User: The target is a DUF2171 domain-containing protein from Moraxellaceae, possibly just one domain of it: MDLAEQLAVFAEKGNQQRIHLTDGRTLQGWIMEIREDDLLMSTGFSEKQGKDDWIPFTSIHLDQLQYWDTQQSLWAPFTIDPQ

The starting binder is an antibody Fv: VH: EVQLVESGGGLVQPGGSLRLSCAASGFLLFVNLINWVRQAPGKGLEWVGEIDRRINGGTTHYAESVKGRFTISRDDSKNSLYLQMNSLKTEDTAVYYCARDSLADLPAPRVGPVVYPWGQGTTVTVSS VL: DIVMTQTPLSLSVTPGQPASISCKSSQSLVDSNGNTLLNWVLQKPGQSPQRLIYEASNRASGVPDRFSGSGSGTDFTLKISRVEAEDVGVYYCMQILSPLTFGQGTKLEIK

This is the structural model for those sequences.
Amino acid sequence: MDLAEQLAVFAEKGNQQRIHLTDGRTLQGWIMEIREDDLLMSTGFSEKQGKDDWIPFTSIHLDQLQYWDTQQSLWAPFTIDPQ
Amino acid sequence: EVQLVESGGGLVQPGGSLRLSCAASGFLLFVNLINWVRQAPGKGLEWVGEIDRRINGGTTHYAESVKGRFTISRDDSKNSLYLQMNSLKTEDTAVYYCARDSLADLPAPRVGPVVYPWGQGTTVTVSS
Amino acid sequence: DIVMTQTPLSLSVTPGQPASISCKSSQSLVDSNGNTLLNWVLQKPGQSPQRLIYEASNRASGVPDRFSGSGSGTDFTLKISRVEAEDVGVYYCMQILSPLTFGQGTKLEIK
Repeated sequence: MDLAEQLAVFAEKGNQQRIHLTDGRTLQGWIMEIREDDLLMSTGFSEKQGKDDWIPFTSIHLDQLQYWDTQQSLWAPFTIDPQ
Repeated sequence: EVQLVESGGGLVQPGGSLRLSCAASGFLLFVNLINWVRQAPGKGLEWVGEIDRRINGGTTHYAESVKGRFTISRDDSKNSLYLQMNSLKTEDTAVYYCARDSLADLPAPRVGPVVYPWGQGTTVTVSS
Repeated sequence: DIVMTQTPLSLSVTPGQPASISCKSSQSLVDSNGNTLLNWVLQKPGQSPQRLIYEASNRASGVPDRFSGSGSGTDFTLKISRVEAEDVGVYYCMQILSPLTFGQGTKLEIK
């Protein structure tokens, strides 16, 4: 399965997603769009202005994807199949 | 900015064929469900067919009025989809739109599906 | 297919007055996740459809706050608190449970 396809499935999980970047940042919000090599992440919804950034897949720790599981009230892991 | 652009419309005689294109920019077509929707002159909107995400097998479905005559396909390398229309009838005269079932709208909060974007449409006239 | 029924089919409104459009579906539009899969779109003269309301009550980006949607299950309403000249066009309700189906449209005109 193509990485972009798997990240599109991840974007549909929960009511929010959390990603950890290779530069140490943690982004929490909604994945809005998927392109071949990057995704649009919208963050900062608790303030009046949201922030939208295009995040390269190469800058994401793909083994640390999380989504908010409303039923369990916790951040659940999402697993990418690297092969 | 996400965008869909239709092209390929024109005048064709009954029984003829025509191929419409829908090109996407700002997002990948194959990770989305895309619809063809048409509008006859002075009439309302009518669903024509859909193509599902590639992960779901790229499955297509069609309205009964076009089943067997119309075929939806996608070229992932060109980020485009196509509507092949065969055995055209006068009642197929319409403006044809492509439209995406989107997961969310910008800006936040993003809850539930919305149909966005819509293309500008391309006109098909089937006339003798 | 899910049948969507709009009323009225035509509406003529004095500027500054409210407008209300009803949409009824032949079956519930609530999915297994509890989402209500009802959109409203506006088609202005000579233009393609544009998003207005999603999930029955949420305004799409850039939509003025004079537009509001309500309802659940099978009965839905679009309200314009104060009609302006730029609001003319045809309003459609549409459901997103596959396949997409649309109401007949409501043509809004200014008196």

Where does it sit?

Model: It is modelled against a helix bearing E5, A8, V9 and E12, and strands bearing W30, M32, E33, I34 and D52, an acidic site with hydrophobic patches. All structures and binding effects here are computed, not measured. Target residues have no prefix, while H: and L: mark the heavy and light chains, each numbered sequentially.

User: Would H:R54Y make a stronger or weaker binder?

Model: Weaker, by prediction. This CDR-H2 arginine forms salt bridges with D2 and E5, which neutral tyrosine cannot replace, and the variant finds no reliable placement. The starting design remains the template, meaning the best so far, which only an improvement replaces.

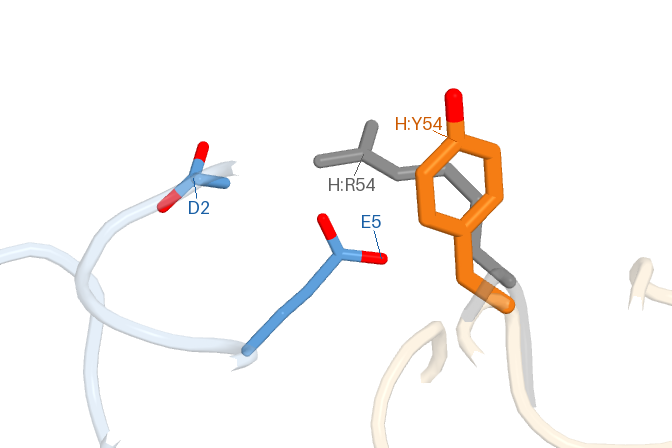
H:R54Y near D2 and E5, overlaid on the template's pose, with the old side chain gray, the new orange and target residues blue. Each close-up shows one of several predicted models, with close polar atoms joined by dashes; a bond that most other predictions lack is treated as absent in the text.

User: Would H:R53F be expected to raise or lower binding?

Model: Lower it, most likely. H:R53 pairs with E12 on the helix. With phenylalanine the docking is uncertain, plausibly because that acid loses its positive partner.

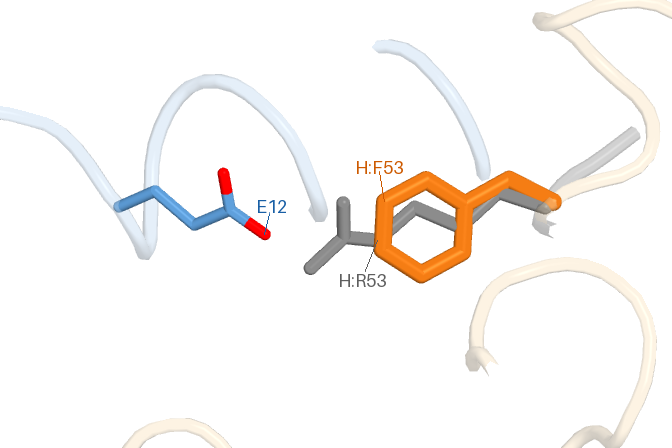
H:R53F beside E12, overlaid on the template's pose.

User: How should H:F27Q with H:R100F rank against the template?

Model: Below it in predicted binding. H:F27 in CDR-H1 only grazes E33, I34 and R35, while H:R100 in CDR-H3 forms a salt bridge with E33. The variant cannot be placed reliably, and either change could be responsible.

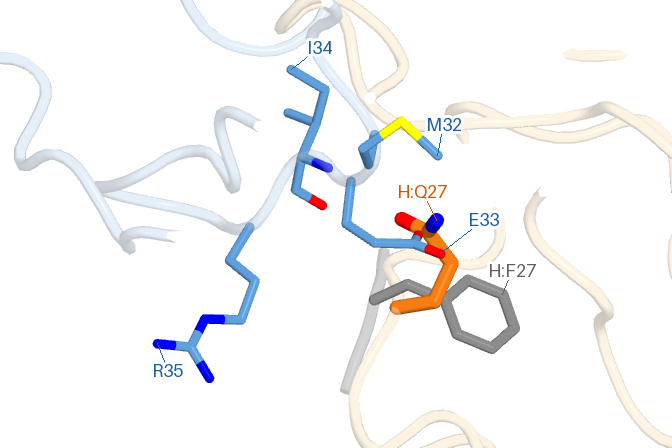
H:F27Q near E33, I34 and R35, overlaid on the template's pose.

User: True or false: H:F30T is predicted to bind less tightly than the template.

Model: False; computed binding is roughly equal. The CDR-H1 phenylalanine rests against E5 and threonine makes no lasting contact, so that packing seems dispensable. The template keeps phenylalanine.

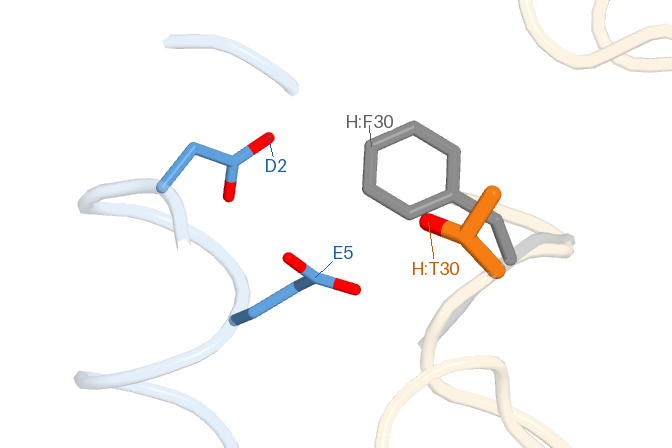
H:F30T near D2 and E5.

User: Say we introduce H:V31I and H:R110Q. Gain, loss or no real difference?

Model: A predicted loss. H:V31 lies against E5 and A8. H:R110 in CDR-H3 contacts W30 and M32, hydrogen-bonds to S42 and pairs with D52. The variant has no dependable pose; the lost charge is a plausible cause, though the larger isoleucine may contribute.

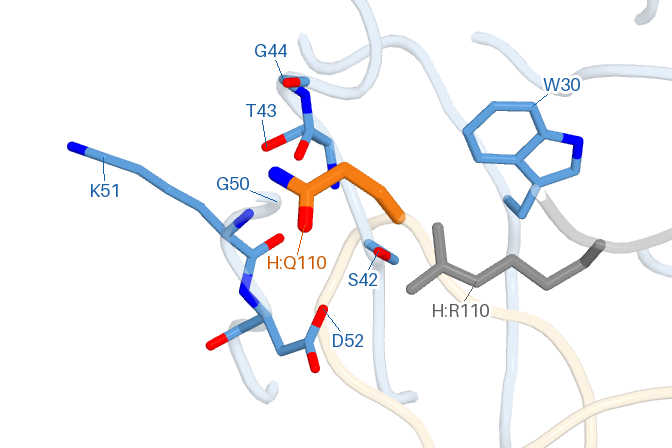
H:R110Q near W30, S42 and D52, overlaid on the template's pose.

User: Does H:P109I leave binding intact?

Model: No, it impairs predicted binding and leaves the placement uncertain. The proline only brushes W30, so contacts explain little. Its ring may help hold CDR-H3 in shape.

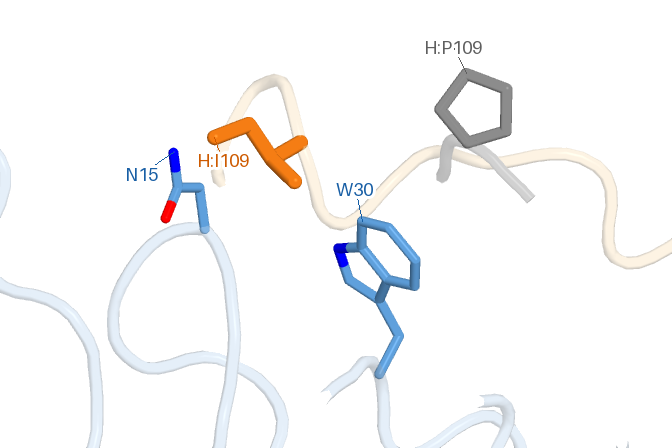
H:P109I near N15 and W30, overlaid on the template's pose.

User: Would you call H:I55L stronger or weaker?

Model: Weaker, as modelled. This CDR-H2 isoleucine touches M1, and the leucine variant does not dock convincingly. Both are hydrophobic and equally large, which suggests that shape matters here.

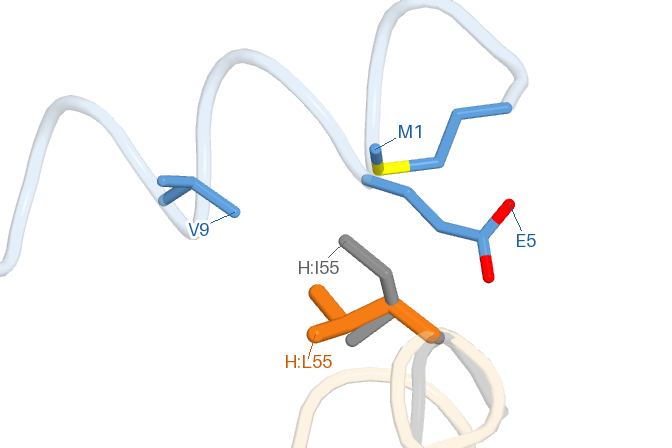
H:I55L near M1, E5 and V9.

User: Should H:D105K raise or lower binding?

Model: Raise it, the prediction says. The CDR-H3 aspartate has no stable partner, whereas lysine hydrogen-bonds to the G14 backbone and lies along W30. The pose shifts, bringing H:I55 against V9 and H:P107 against W30 and F45. Lysine's reach and positive charge probably suit this acidic site. This variant becomes the template.

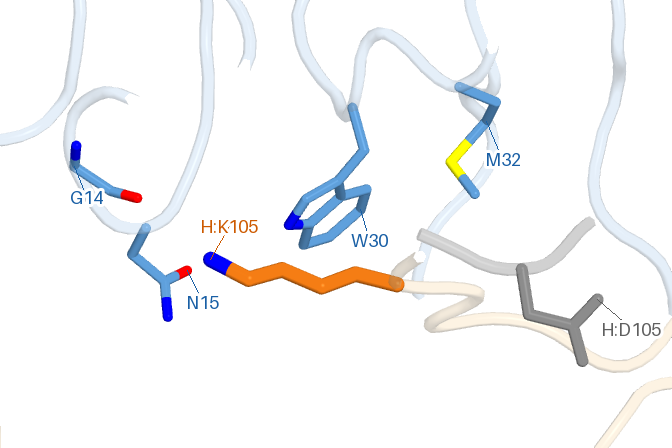
H:D105K near G14 and W30, with the old binder overlaid on the new pose.

User: Where does H:F27I with H:R100Y rank?

Model: Far below the template in computed binding, with no trustworthy pose. The light contacts of H:F27 and the salt bridge from H:R100 to E33 are again altered together, so their effects cannot be separated.

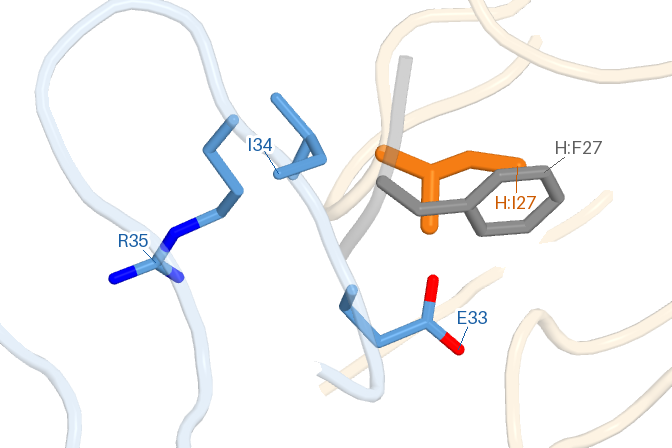
H:F27I near E33, I34 and R35.

User: True or false: H:I55N is expected to bind less tightly.

Model: True, and by a wide predicted margin. Isoleucine touches V9 and makes a backbone hydrogen bond with E5. Polar asparagine probably suits the valine poorly, and the variant's placement is unresolved.

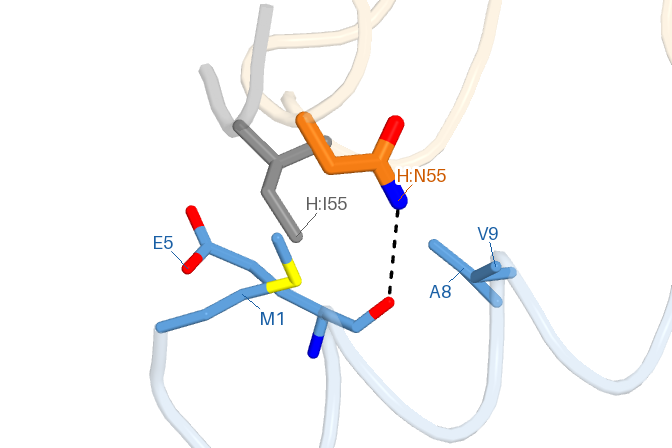
H:I55N near M1, E5, A8 and V9.

User: Suppose we make H:F27W. Gain, loss or neither?

Model: A computed loss. Tryptophan presses against E33, which phenylalanine only skims, but H:V2 loses contact with E33 and H:P107 with F45. The larger ring may disturb more than it adds.

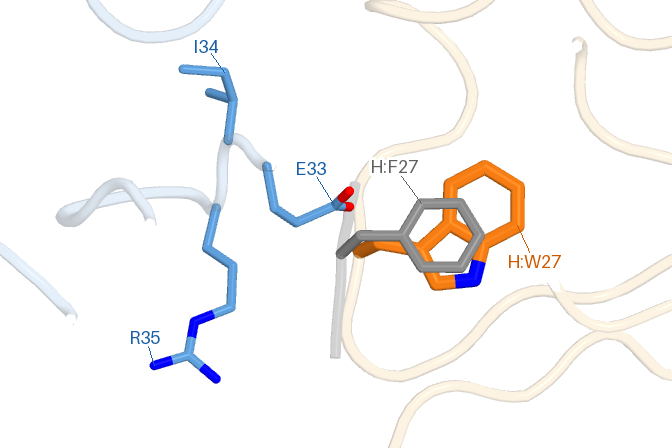
H:F27W near E33, I34 and R35.

User: Does H:G26E with H:R100Q leave binding intact?

Model: No, predicted binding falls steeply, and no clear pose emerges. H:G26 sits at the edge of contact with R35 and W54. Adding an acid there while removing the arginine paired with E33 makes the binder more negative, probably unhelpful at this site, though neither change is isolated.

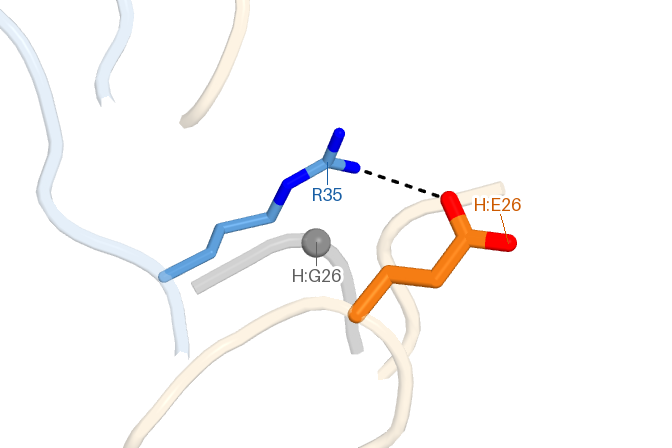
H:G26E beside R35.

User: With H:I55F, is the binder stronger or weaker?

Model: Stronger, by prediction. Phenylalanine keeps the V9 contact and the backbone hydrogen bond with E5, and also reaches M1 and A8. Its broad ring seems to cover the helix's hydrophobic face better. H:K105 gains a hydrogen bond to the A11 backbone, while H:V2 leaves E33. This is the new template.

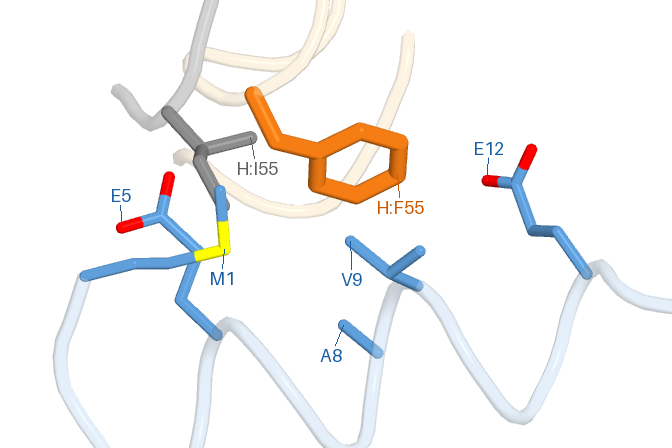
H:I55F near M1, E5, A8 and V9.

User: Would H:F55I with H:V114L raise or lower binding?

Model: It is expected to lower it. Isoleucine keeps M1, V9 and E5 but loses A8, and leucine gives up valine's faint contacts with M32 and D52. In the shifted pose, H:V2 meets E33, H:A108 meets W30, H:V111 trades Q49 for M32, and H:K105 loses A11. This fits a preference for phenylalanine, leaving the effect of H:V114L unclear.

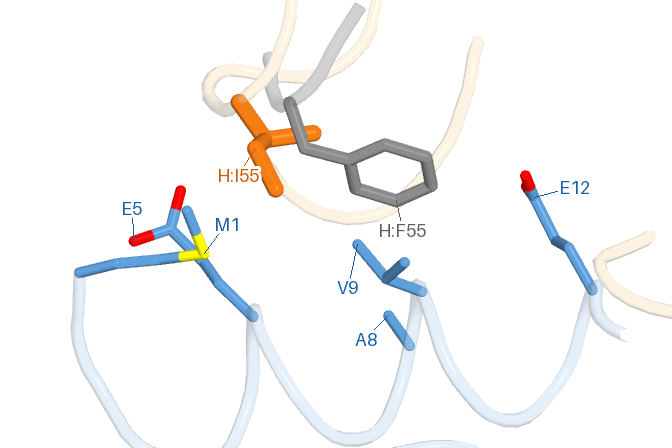
H:F55I near M1, E5, A8 and V9.

User: How does H:K105L rank against the template?

Model: Below it, as computed. Lysine here hydrogen-bonds to the backbones of A11 and I31 and leans on W30. Leucine holds no contact, although H:V2 regains E33. Hydrophobicity alone apparently cannot replace a long chain ending in an amine.

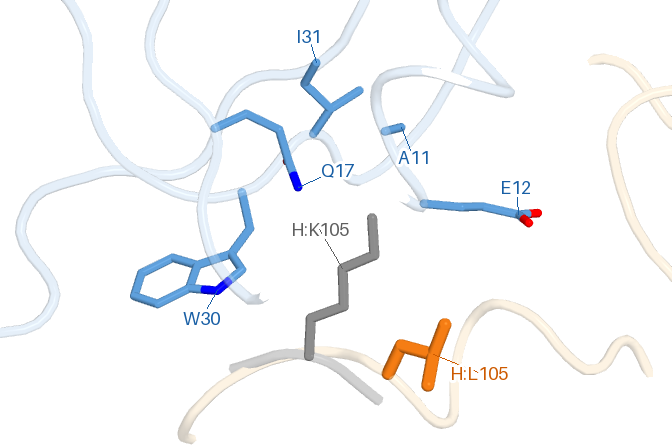
H:K105L near A11, W30 and I31.

User: True or false: H:R110Q with H:G112R is modelled to bind less tightly.

Model: True, predicted binding drops. H:R110 bonds with S42 and D52, whereas glutamine settles against F45 and hydrogen-bonds to its backbone. The new H:R112 scarcely reaches M32, the pose moves, and H:V111 loses Q49. A nearby arginine seems no substitute for one facing D52.

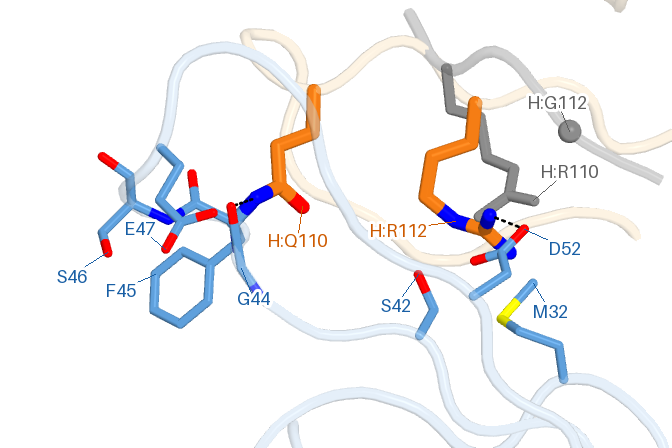
H:R110Q and H:G112R near M32, S42, F45 and D52, with the old binder overlaid on the new pose.

User: Say we introduce H:A108N and H:V111Q. Gain, loss or no real difference?

Model: A predicted gain. Alanine's contact with F45 gives way to asparagine against W30, and valine's with Q49 to glutamine against M32. As the pose shifts, H:V2 meets E33, H:L106 meets G14 and H:P109 meets W30, while H:K105 loses its bond to A11. CDR-H3 may fit the strand better, but neither change can be credited alone. Both enter the template.

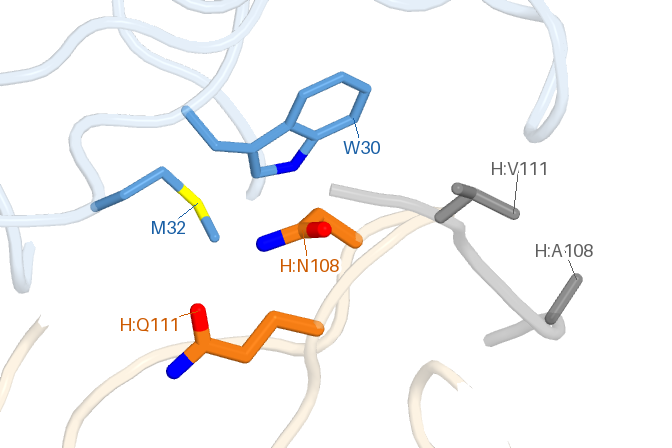
H:A108N and H:V111Q near W30 and M32, with the old binder overlaid on the new pose.

User: Does H:R53G with H:R110K leave binding intact?

Model: No, it greatly impairs predicted binding, and the docking becomes unreliable. Glycine removes the side chain paired with E12. Lysine keeps the charge of H:R110 but may not reproduce its bonds to both D52 and the G50 backbone. Each change's share is unknown.

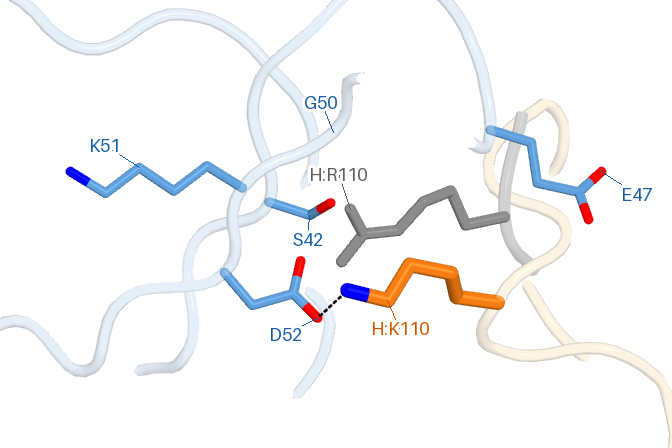
H:R110K near S42, G50 and D52.

User: Which variant ranks best overall?

Model: The one carrying H:D105K, H:I55F, H:A108N and H:V111Q, predicted to bind far better than the start: VH: EVQLVESGGGLVQPGGSLRLSCAASGFLLFVNLINWVRQAPGKGLEWVGEIDRRFNGGTTHYAESVKGRFTISRDDSKNSLYLQMNSLKTEDTAVYYCARDSLAKLPNPRQGPVVYPWGQGTTVTVSS VL: DIVMTQTPLSLSVTPGQPASISCKSSQSLVDSNGNTLLNWVLQKPGQSPQRLIYEASNRASGVPDRFSGSGSGTDFTLKISRVEAEDVGVYYCMQILSPLTFGQGTKLEIK

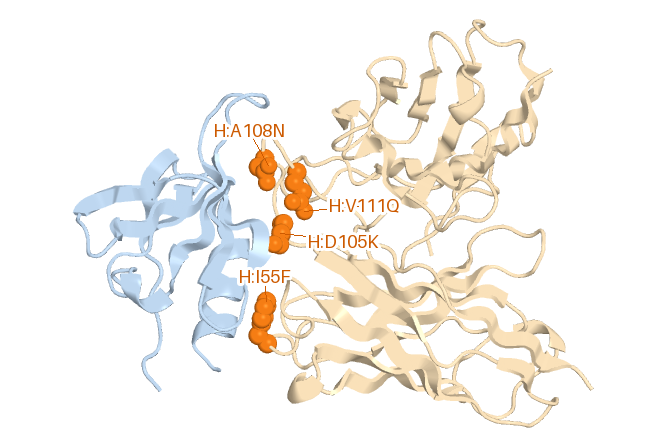
The final complex, with the target pale blue, the binder pale orange and side chains differing from the start as orange spheres.

User: What does this target want from a binder?

Model: The predictions favor a heavy-chain interface with arginines facing the acids: H:R54 at D2 and E5, H:R53 at E12, H:R100 at E33 and H:R110 at D52. The case for H:R100 and H:R110 rests on contacts and paired changes only.

They also favor phenylalanine at H:55 over the helix, and lysine at H:105, although its contacts vary with the pose and are not among the final design's steady ones. H:N108, H:P109 and H:Q111 cover W30 and M32, while H:L28 pairs its backbone with I34. H:30 tolerates threonine.

The predictions argue against removing those arginines or the proline at H:109, and against leucine or asparagine at H:55, aspartate or leucine at H:105, and tryptophan at H:27.